Fitting a nanobody to a bacterial DUF2007 domain

A binder that covers nonpolar side chains gains by releasing them from water, but any charged group it covers needs a new polar partner. The site on this bacterial DUF2007 domain-containing protein poses both problems together, because its largely helical surface places hydrophobic and acidic residues side by side. Every structure and outcome here reflects a computer model's view of the interface, with nothing measured in a laboratory.

Target sequence: MNWVTVHKANGVTAAEILKNMLESFGIPARVSYEAAGKIYGLTMDGMGVAALLVPENRAQEAQDILAEHFTVEA

Starting nanobody: QVQLVESGGGLVQAGGSLRLSCTASGRTSGIIIMAWFRQAPGKERDRVSAILIRSGKTWYHDSVKGRFTISRDNAKNTVYLQMNSLKPEDTAVYYCAAYVRDSADPYAFTIYWGQGTQVTVSS

This is the structural model for those sequences.
Amino acid sequence: MNWVTVHKANGVTAAEILKNMLESFGIPARVSYEAAGKIYGLTMDGMGVAALLVPENRAQEAQDILAEHFTVEA
Amino acid sequence: QVQLVESGGGLVQAGGSLRLSCTASGRTSGIIIMAWFRQAPGKERDRVSAILIRSGKTWYHDSVKGRFTISRDNAKNTVYLQMNSLKPEDTAVYYCAAYVRDSADPYAFTIYWGQGTQVTVSS
């Protein structure tokens, strides 16, 4: 099972909140700042980029839920 | 903040149908997702179906796909769960839930729950 990044959040805390939302819909989710932070050389104690990952076969569903959460009506 | 009122539960024979309704009131502009959950005695509350309010996209737990349909009416404050081909294992209290985005923190949300409505499917 391949895990793919569906969102990059500003800080681990923000990513954990979204992980909890996806898990409430039965979508397994992981937060990884190592995958995001190594390239940027930033601290990851809530100050750096954190990646939100889901199984590849759940990626579209997760992206739809996240889009609904962040989208402002035009 | 948001109040949810469910209706439509009851007793039905296996193979029968029921339609649940959930009406939201209060600060409904922040609702991003409406969902149905269910809980049988001695079991954890489990998700059943959800609808994304802005896009209208739906999803279902595998155990109900093809039998249950979530929808919303034109007023956009009421969602329905049409339950067809009911089985005894569908017996549970069904709860409506609303996911409400926090106005100050774009990452935060709160889940509001209805009181629940009993669905009993006899064999």
């Amino acid at each position: 099972m391949n895990w793919v990044t569906v969102h990059k959040a500003n800080g681990v805390t923000a990513a954990e909140i979204l992980k909890n939302m996806l898990e409430s819909f039965g979508i397994p989710a992981r937060v990884s700042y190592e995958a995001a932070g190594k390239i940027y050389g930033l601290t990851m104690d809530g100050m750096g980029v954190a990646a939100l990952l889901v199984p590849e076969n759940r990626a579209q569903e997760a992206q739809d839920i996240l889009a609904e959460h962040f989208t402002v009506e035009a | 903040q948001v109040q949810l009122v469910e209706s439509g539960g009851g007793l039905v024979q296996a193979g029968g149908s029921l339609r649940l309704s959930c009406t939201a009131s209060g600060r409904t502009s922040g609702i991003i997702i409406m969902a149905w959950f269910r809980q049988a005695p001695g079991k954890e509350r489990d998700r059943v179906s959800a609808i994304l309010i802005r896009s209208g996209k739906t999803w279902y737990h595998d155990s109900v796909k093809g039998r249950f349909t979530i929808s919303r009416d034109n007023a956009k404050n009421t969602v329905y769960l049409q339950m067809n081909s009911l089985k005894p294992e569908d017996t549970a209290v069904y709860y409506c839930a609303a996911y409400v985005r926090d106005s100050a923190d774009p990452y935060a949300f709160t889940i509001y729950w209805g009181q629940g409505t009993q669905v009993t499917v006899s064999s």

Residues are numbered sequentially along each chain, without an antibody numbering scheme. At the start, the nanobody's I33, R47, A50 and Y99 gather around target F25. Its CDR2 loop lies along target D64, I65 and E68, while CDR3 reaches the target's A14, I17, L18, M21, H69 and F70. Each trial mutates the incumbent, the best nanobody so far, and is compared with it.

Trial 1 makes L52->V/Y107->Q, and the variant is expected to be a weaker binder. In the incumbent, L52 of CDR2 rests against target D64, I65 and E68, and Y107 of CDR3 covers target A14, L18 and F70. Valine has less reach and glutamine brings a polar amide to a nonpolar patch, so either could be responsible. The variant cannot be placed reliably on the target.

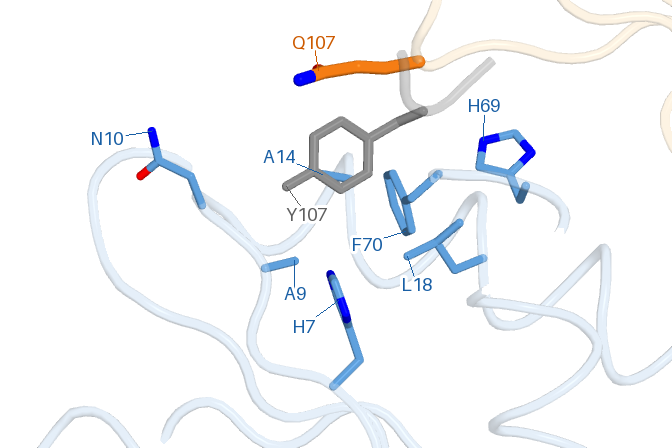
Y107->Q overlaid on the incumbent's pose near target A14, L18 and F70, with the old side chain gray, the new one orange and target residues blue. Only one of the repeated predictions is pictured each time, with dashes for its possible hydrogen bonds; the discussion ignores those that don't recur across predictions.

Trial 2, L52->F/I53->L, is expected to bind about as well as the incumbent, which stays. F52 meets the same target residues as leucine did, suggesting room for a larger nonpolar group. Binder position 53 bonds to target E68 through its backbone, which leucine supplies as readily as isoleucine.

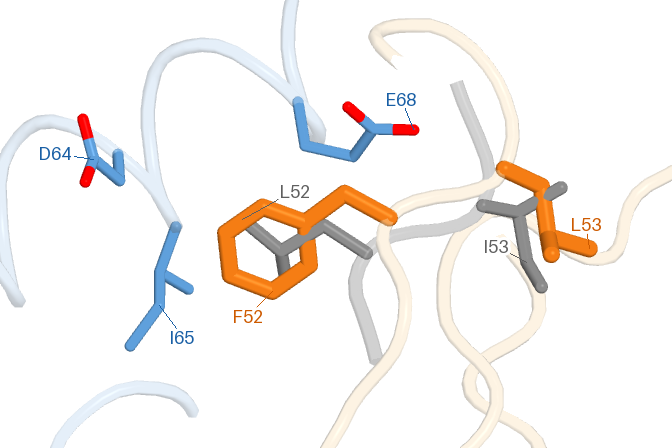
L52->F/I53->L beside target D64, I65 and E68.

In trial 3, I33->M gives what is expected to be a weaker binder. I33 of CDR1 touches the ring of target F25, whereas the methionine variant has no dependable pose. A longer, more flexible chain may be hard to accommodate here.

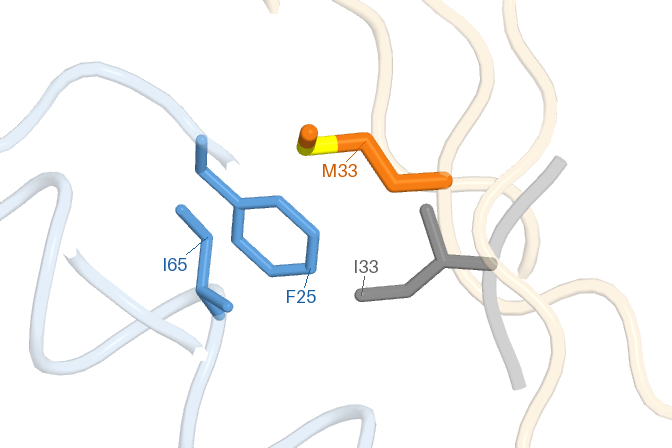
I33->M with target F25 and I65.

Trial 4 tests F109->Y in CDR3, with no change in expected binding. The ring remains on target I17 and M21 and adds contact with H69, and the tyrosine forms a hydrogen bond to the M21 backbone. Binder R47 also gains a bond to the backbone of target S24. New hydrogen bonds may only repay the cost of leaving water, and the mutation is not kept.

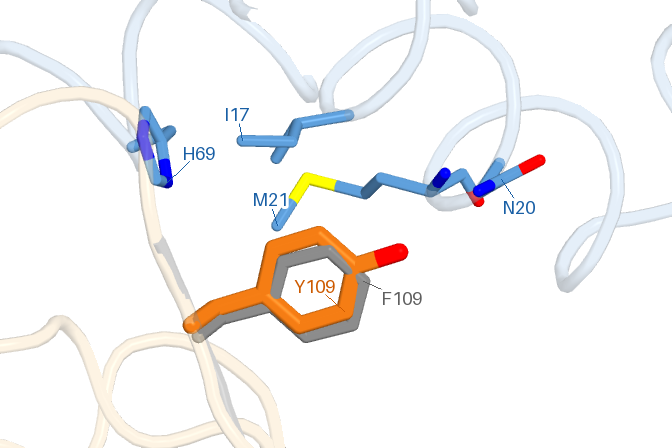
F109->Y among target I17, N20, M21 and H69.

Expected binding is also about level in trial 5, I32->F. This CDR1 side chain extends its contact from target H69 to M21 and E68 as well. Binder R101, however, stops leaning on H69 and gains a bond to the target's E68 backbone. The gains and losses may cancel, and the incumbent stands.

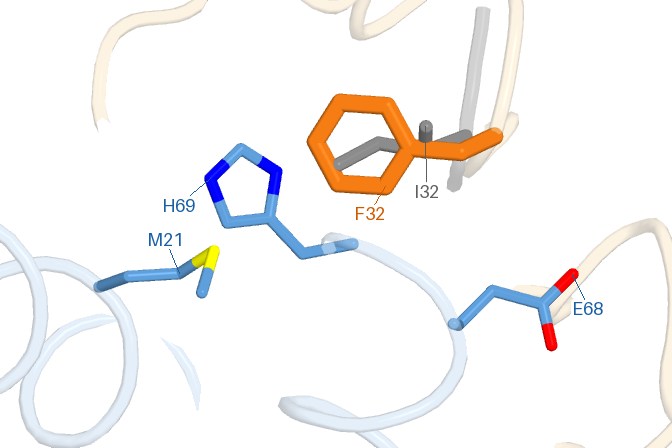
I32->F against target M21, E68 and H69.

Trial 6 introduces L52->M/Y99->W and is expected to be neither stronger nor weaker, so it is set aside. M52 preserves the leucine's contacts. In CDR3, W99 retains the tyrosine's hydrogen bond to target S24 and its packing on S24 and F25. It also reaches target M21, while binder A50 loses touch with F25.

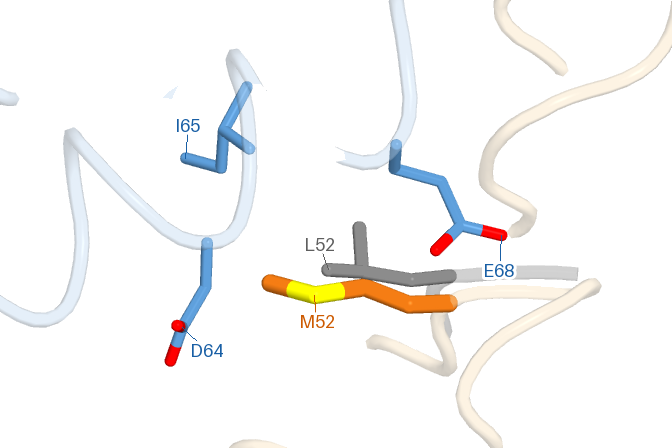
L52->M alongside target D64, I65 and E68.

Trial 7, I33->L/P106->M, is expected to be a stronger binder and becomes the incumbent. L33 touches target F25 as isoleucine did. In CDR3, M106 keeps the proline's backbone bond to target H69 and adds packing on F70, while binder F109 gains contact with target N20. Covering an aromatic ring with methionine is a plausible benefit, but the two mutations are not tested separately.

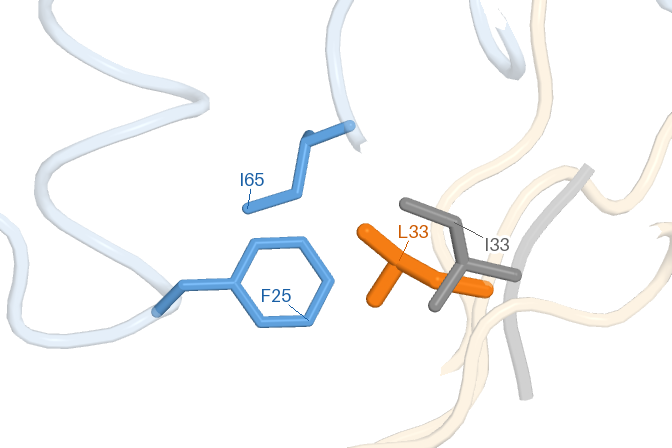
I33->L next to target F25 and I65.

Trial 8 combines I32->F/F109->Y, and a stronger binder is expected, so both are carried forward. Isoleucine at 32 was touching target H69 and V72, and phenylalanine adds M21 and E68. Y109 gives up target N20 but stays on I17 and M21 and bonds to the M21 backbone. Elsewhere, binder R54 loses packing on target E68, and binder R101 loses its bond to the H69 backbone. Each mutation was neutral alone on the starting nanobody. They may cooperate around target M21, or they may depend on the changes from trial 7.

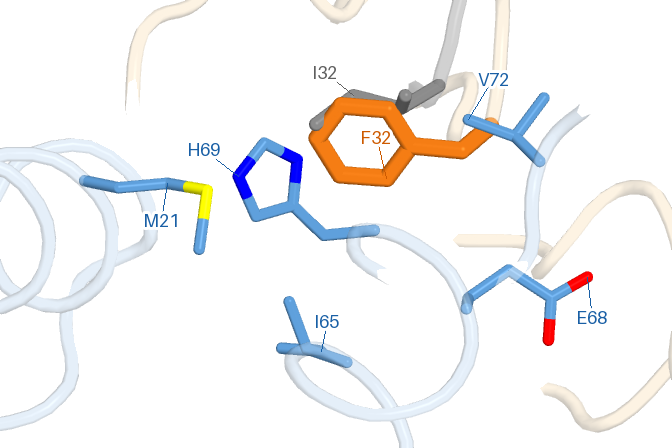
I32->F with target M21, I65, E68, H69 and V72.

With F32->I/D102->G, trial 9 is expected to be a much weaker binder, and no reliable pose emerges. The first mutation removes the ring spanning target M21, E68, H69 and V72. D102 only grazes target A74, but glycine could loosen CDR3 by giving its backbone more freedom. Either effect may contribute.

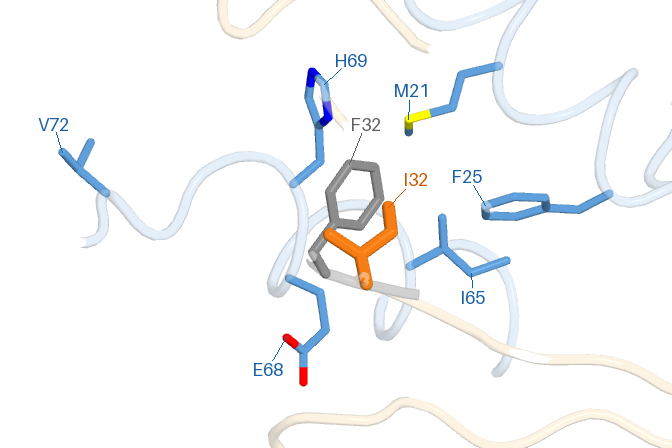
F32->I near target M21, E68, H69 and V72.

Trial 10 makes F32->L/L52->V, and the expectation is a far weaker binder. Both side chains shrink, and both had been lying against target E68 and its neighbors. They may now cover this helix too poorly, although the pose is too uncertain to show it. Each mutation echoes an earlier loss, in which it or a similar change also had a partner.

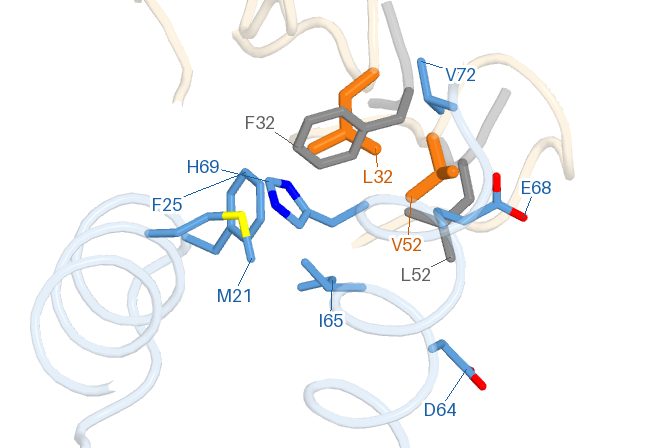
F32->L/L52->V by target M21, D64, I65, E68 and H69.

Trial 11, G30->Y/S55->K, is expected to bind much more weakly. G30 of CDR1 brushed target V72 and E73, and tyrosine finds no consistent contact. S55 of CDR2 bonded to target E68 through both backbone and hydroxyl, but lysine keeps only the backbone bond. Binder F32 also loses target V72, and binder R101 loses its bond to the F70 backbone. A well-placed hydroxyl may serve this carboxylate better than a long positive side chain, though replacing glycine could also distort CDR1.

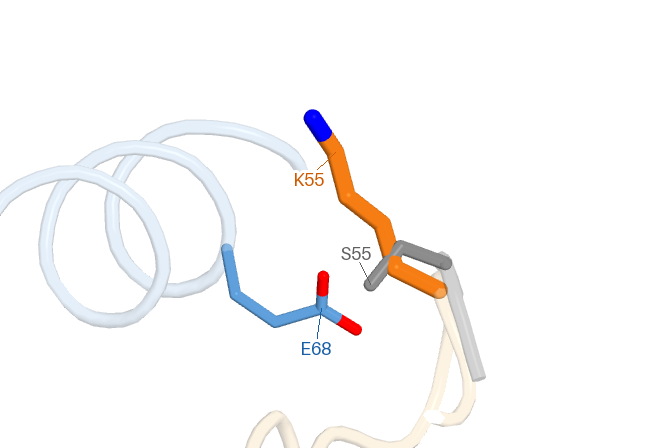
S55->K facing target E68.

A much weaker binder is expected from trial 12, L52->N/R101->L. Asparagine puts a short polar group where leucine covered target I65. R101 of CDR3 lay across target H69 and V72 and bonded to the F70 backbone, and a leucine side chain cannot donate such a bond. Without a trustworthy pose, both explanations remain open.

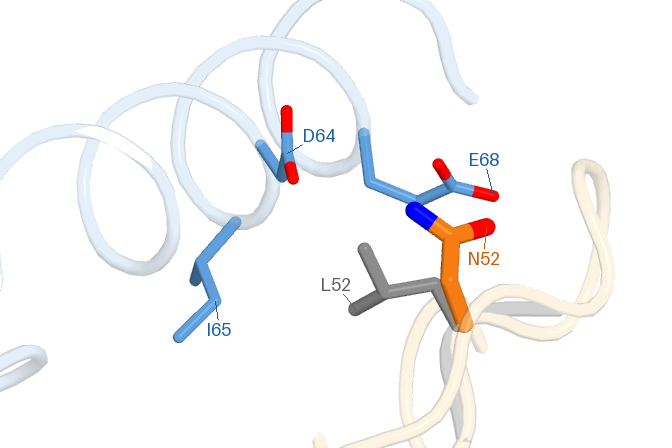
L52->N overlaid on the incumbent's pose at target D64, I65 and E68.

Trial 13 makes R101->D/Y109->K, which is expected to be a far weaker binder. Aspartate lacks the arginine's reach and hydrogen bond donors, and it brings negative charge to an acidic region of the target. Lysine replaces the ring on target I17 and M21 with a charged chain. Both are plausible penalties, and the model finds no settled placement.

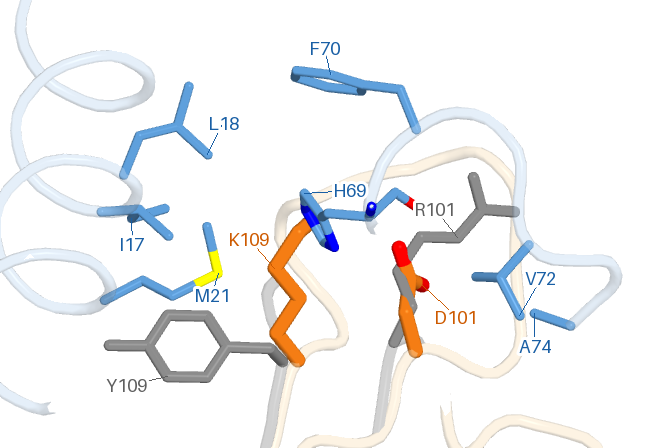
R101->D/Y109->K overlaid on the incumbent's pose near target I17, M21, H69, F70 and V72.

In trial 14, Y107->I leaves expected binding essentially unchanged and is not adopted. Like tyrosine, isoleucine covers target A14, I17, L18 and F70 and makes a backbone bond to H69. Binder R101 regains its bond to the H69 backbone, while binder M106 loses contact with F70. Alongside trial 1, this suggests that nonpolar bulk matters more here than an aromatic ring.

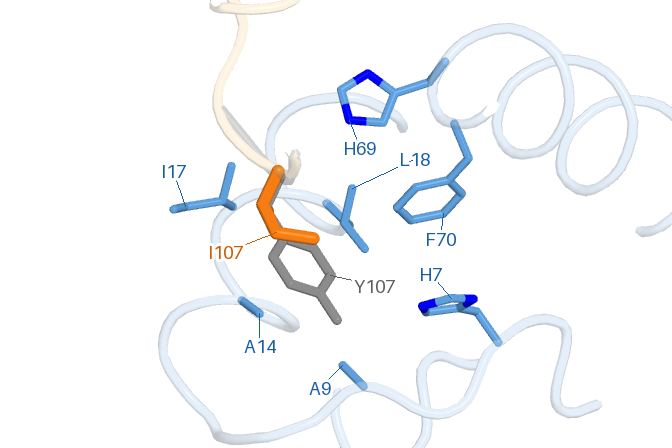
Y107->I over target A14, I17, L18, H69 and F70.

Trial 15, W59->S in CDR2, is expected to be a stronger binder and takes over as incumbent. Tryptophan pressed against target E61, whereas serine only skims E61 and F25. Binder Y99 also loses a bond to the backbone of target S24. These reduced contacts do not explain the gain, though removing the large ring may relieve crowding or return water to the carboxylate.

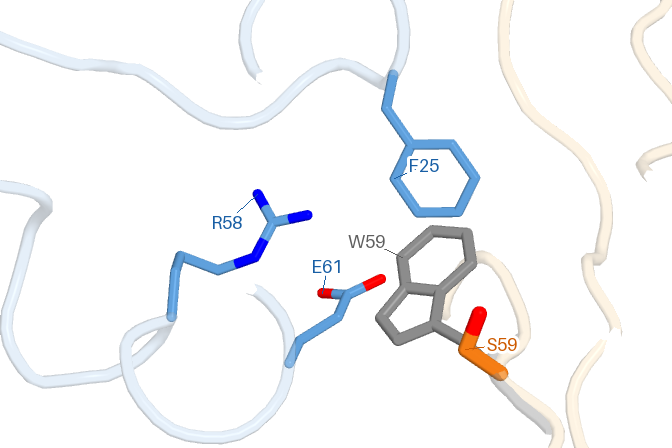
W59->S near target F25, R58 and E61.

Trial 16 tries Y99->F/I111->R, and a weaker binder is expected. Y99 touched target M21 and bonded to S24, while F99 rests on F25 without that bond. Position 111 of CDR3 hardly meets target S24 either before or after, and binder R47 gains a bond to the F25 backbone. Since tryptophan at 99 kept the S24 bond and was tolerated, the missing donor is a reasonable suspect, though the added arginine cannot be excluded.

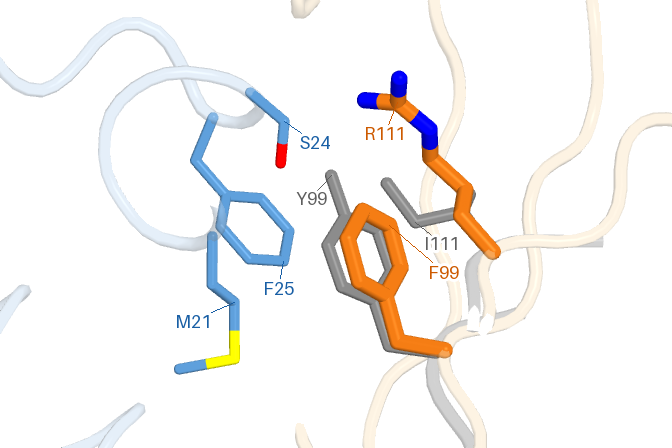
Y99->F/I111->R with target M21, S24 and F25.

The L33->A variant of trial 17 is expected to be a stronger binder, and it is kept. Leucine touched target F25 and I65, and alanine retains only F25. Binder Y99 now packs against target S24 and F25, while binder R47 loses a salt bridge to target E61 and gains a bond to the F25 backbone. A small side chain may let its neighbors close around F25, which would also fit the loss with methionine.

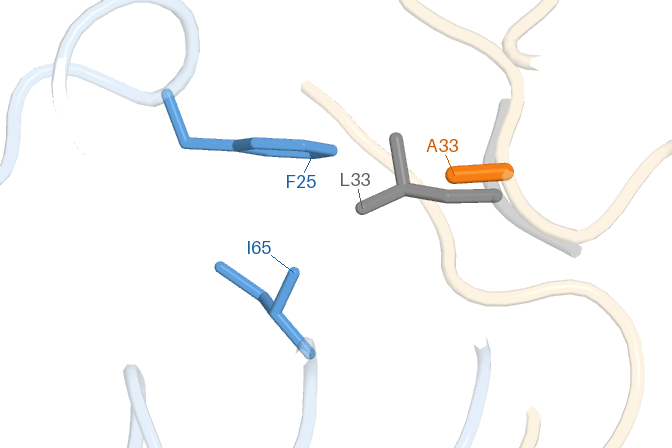
L33->A beside target F25 and I65.

This variant is the best design overall, carrying I32->F/I33->A/W59->S/P106->M/F109->Y. Its interface is confidently modelled, and it is expected to be a much stronger binder than the starting nanobody.

Final nanobody: QVQLVESGGGLVQAGGSLRLSCTASGRTSGIFAMAWFRQAPGKERDRVSAILIRSGKTSYHDSVKGRFTISRDNAKNTVYLQMNSLKPEDTAVYYCAAYVRDSADMYAYTIYWGQGTQVTVSS

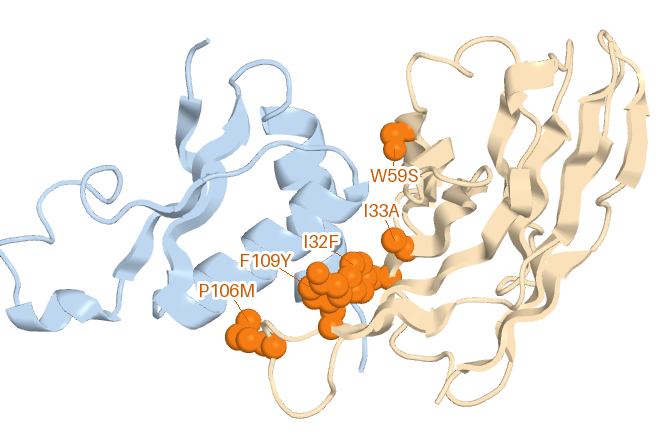
The final complex, with the target pale blue, the binder pale orange and side chains that differ from the start as orange spheres.

The predictions favor a binder that covers this target's nonpolar patches without crowding them. Around target M21 and H69, they favor phenylalanine at binder position 32 together with tyrosine at 109. Target F70 and the patch at A14 and L18 suit methionine at 106 and a bulky hydrophobe at 107, while target I65 accepts leucine, methionine or phenylalanine at 52. Near target F25 and E61, small residues at 33 and 59 fare best.

The favored polar contacts are specific. They come from the backbone of binder positions 53 to 55 and the S55 hydroxyl at target E68, a donor at 99 for target S24, and arginine at 101 for the target backbone near F70. Binder K57 also pairs with target D64, although that salt bridge is untested. Methionine at 33 is best avoided. So, more tentatively because they appear only in paired mutations, are short or polar residues at 52, glutamine at 107, lysine at 55 or 109, tyrosine at 30, glycine at 102, and the loss of F32 or R101.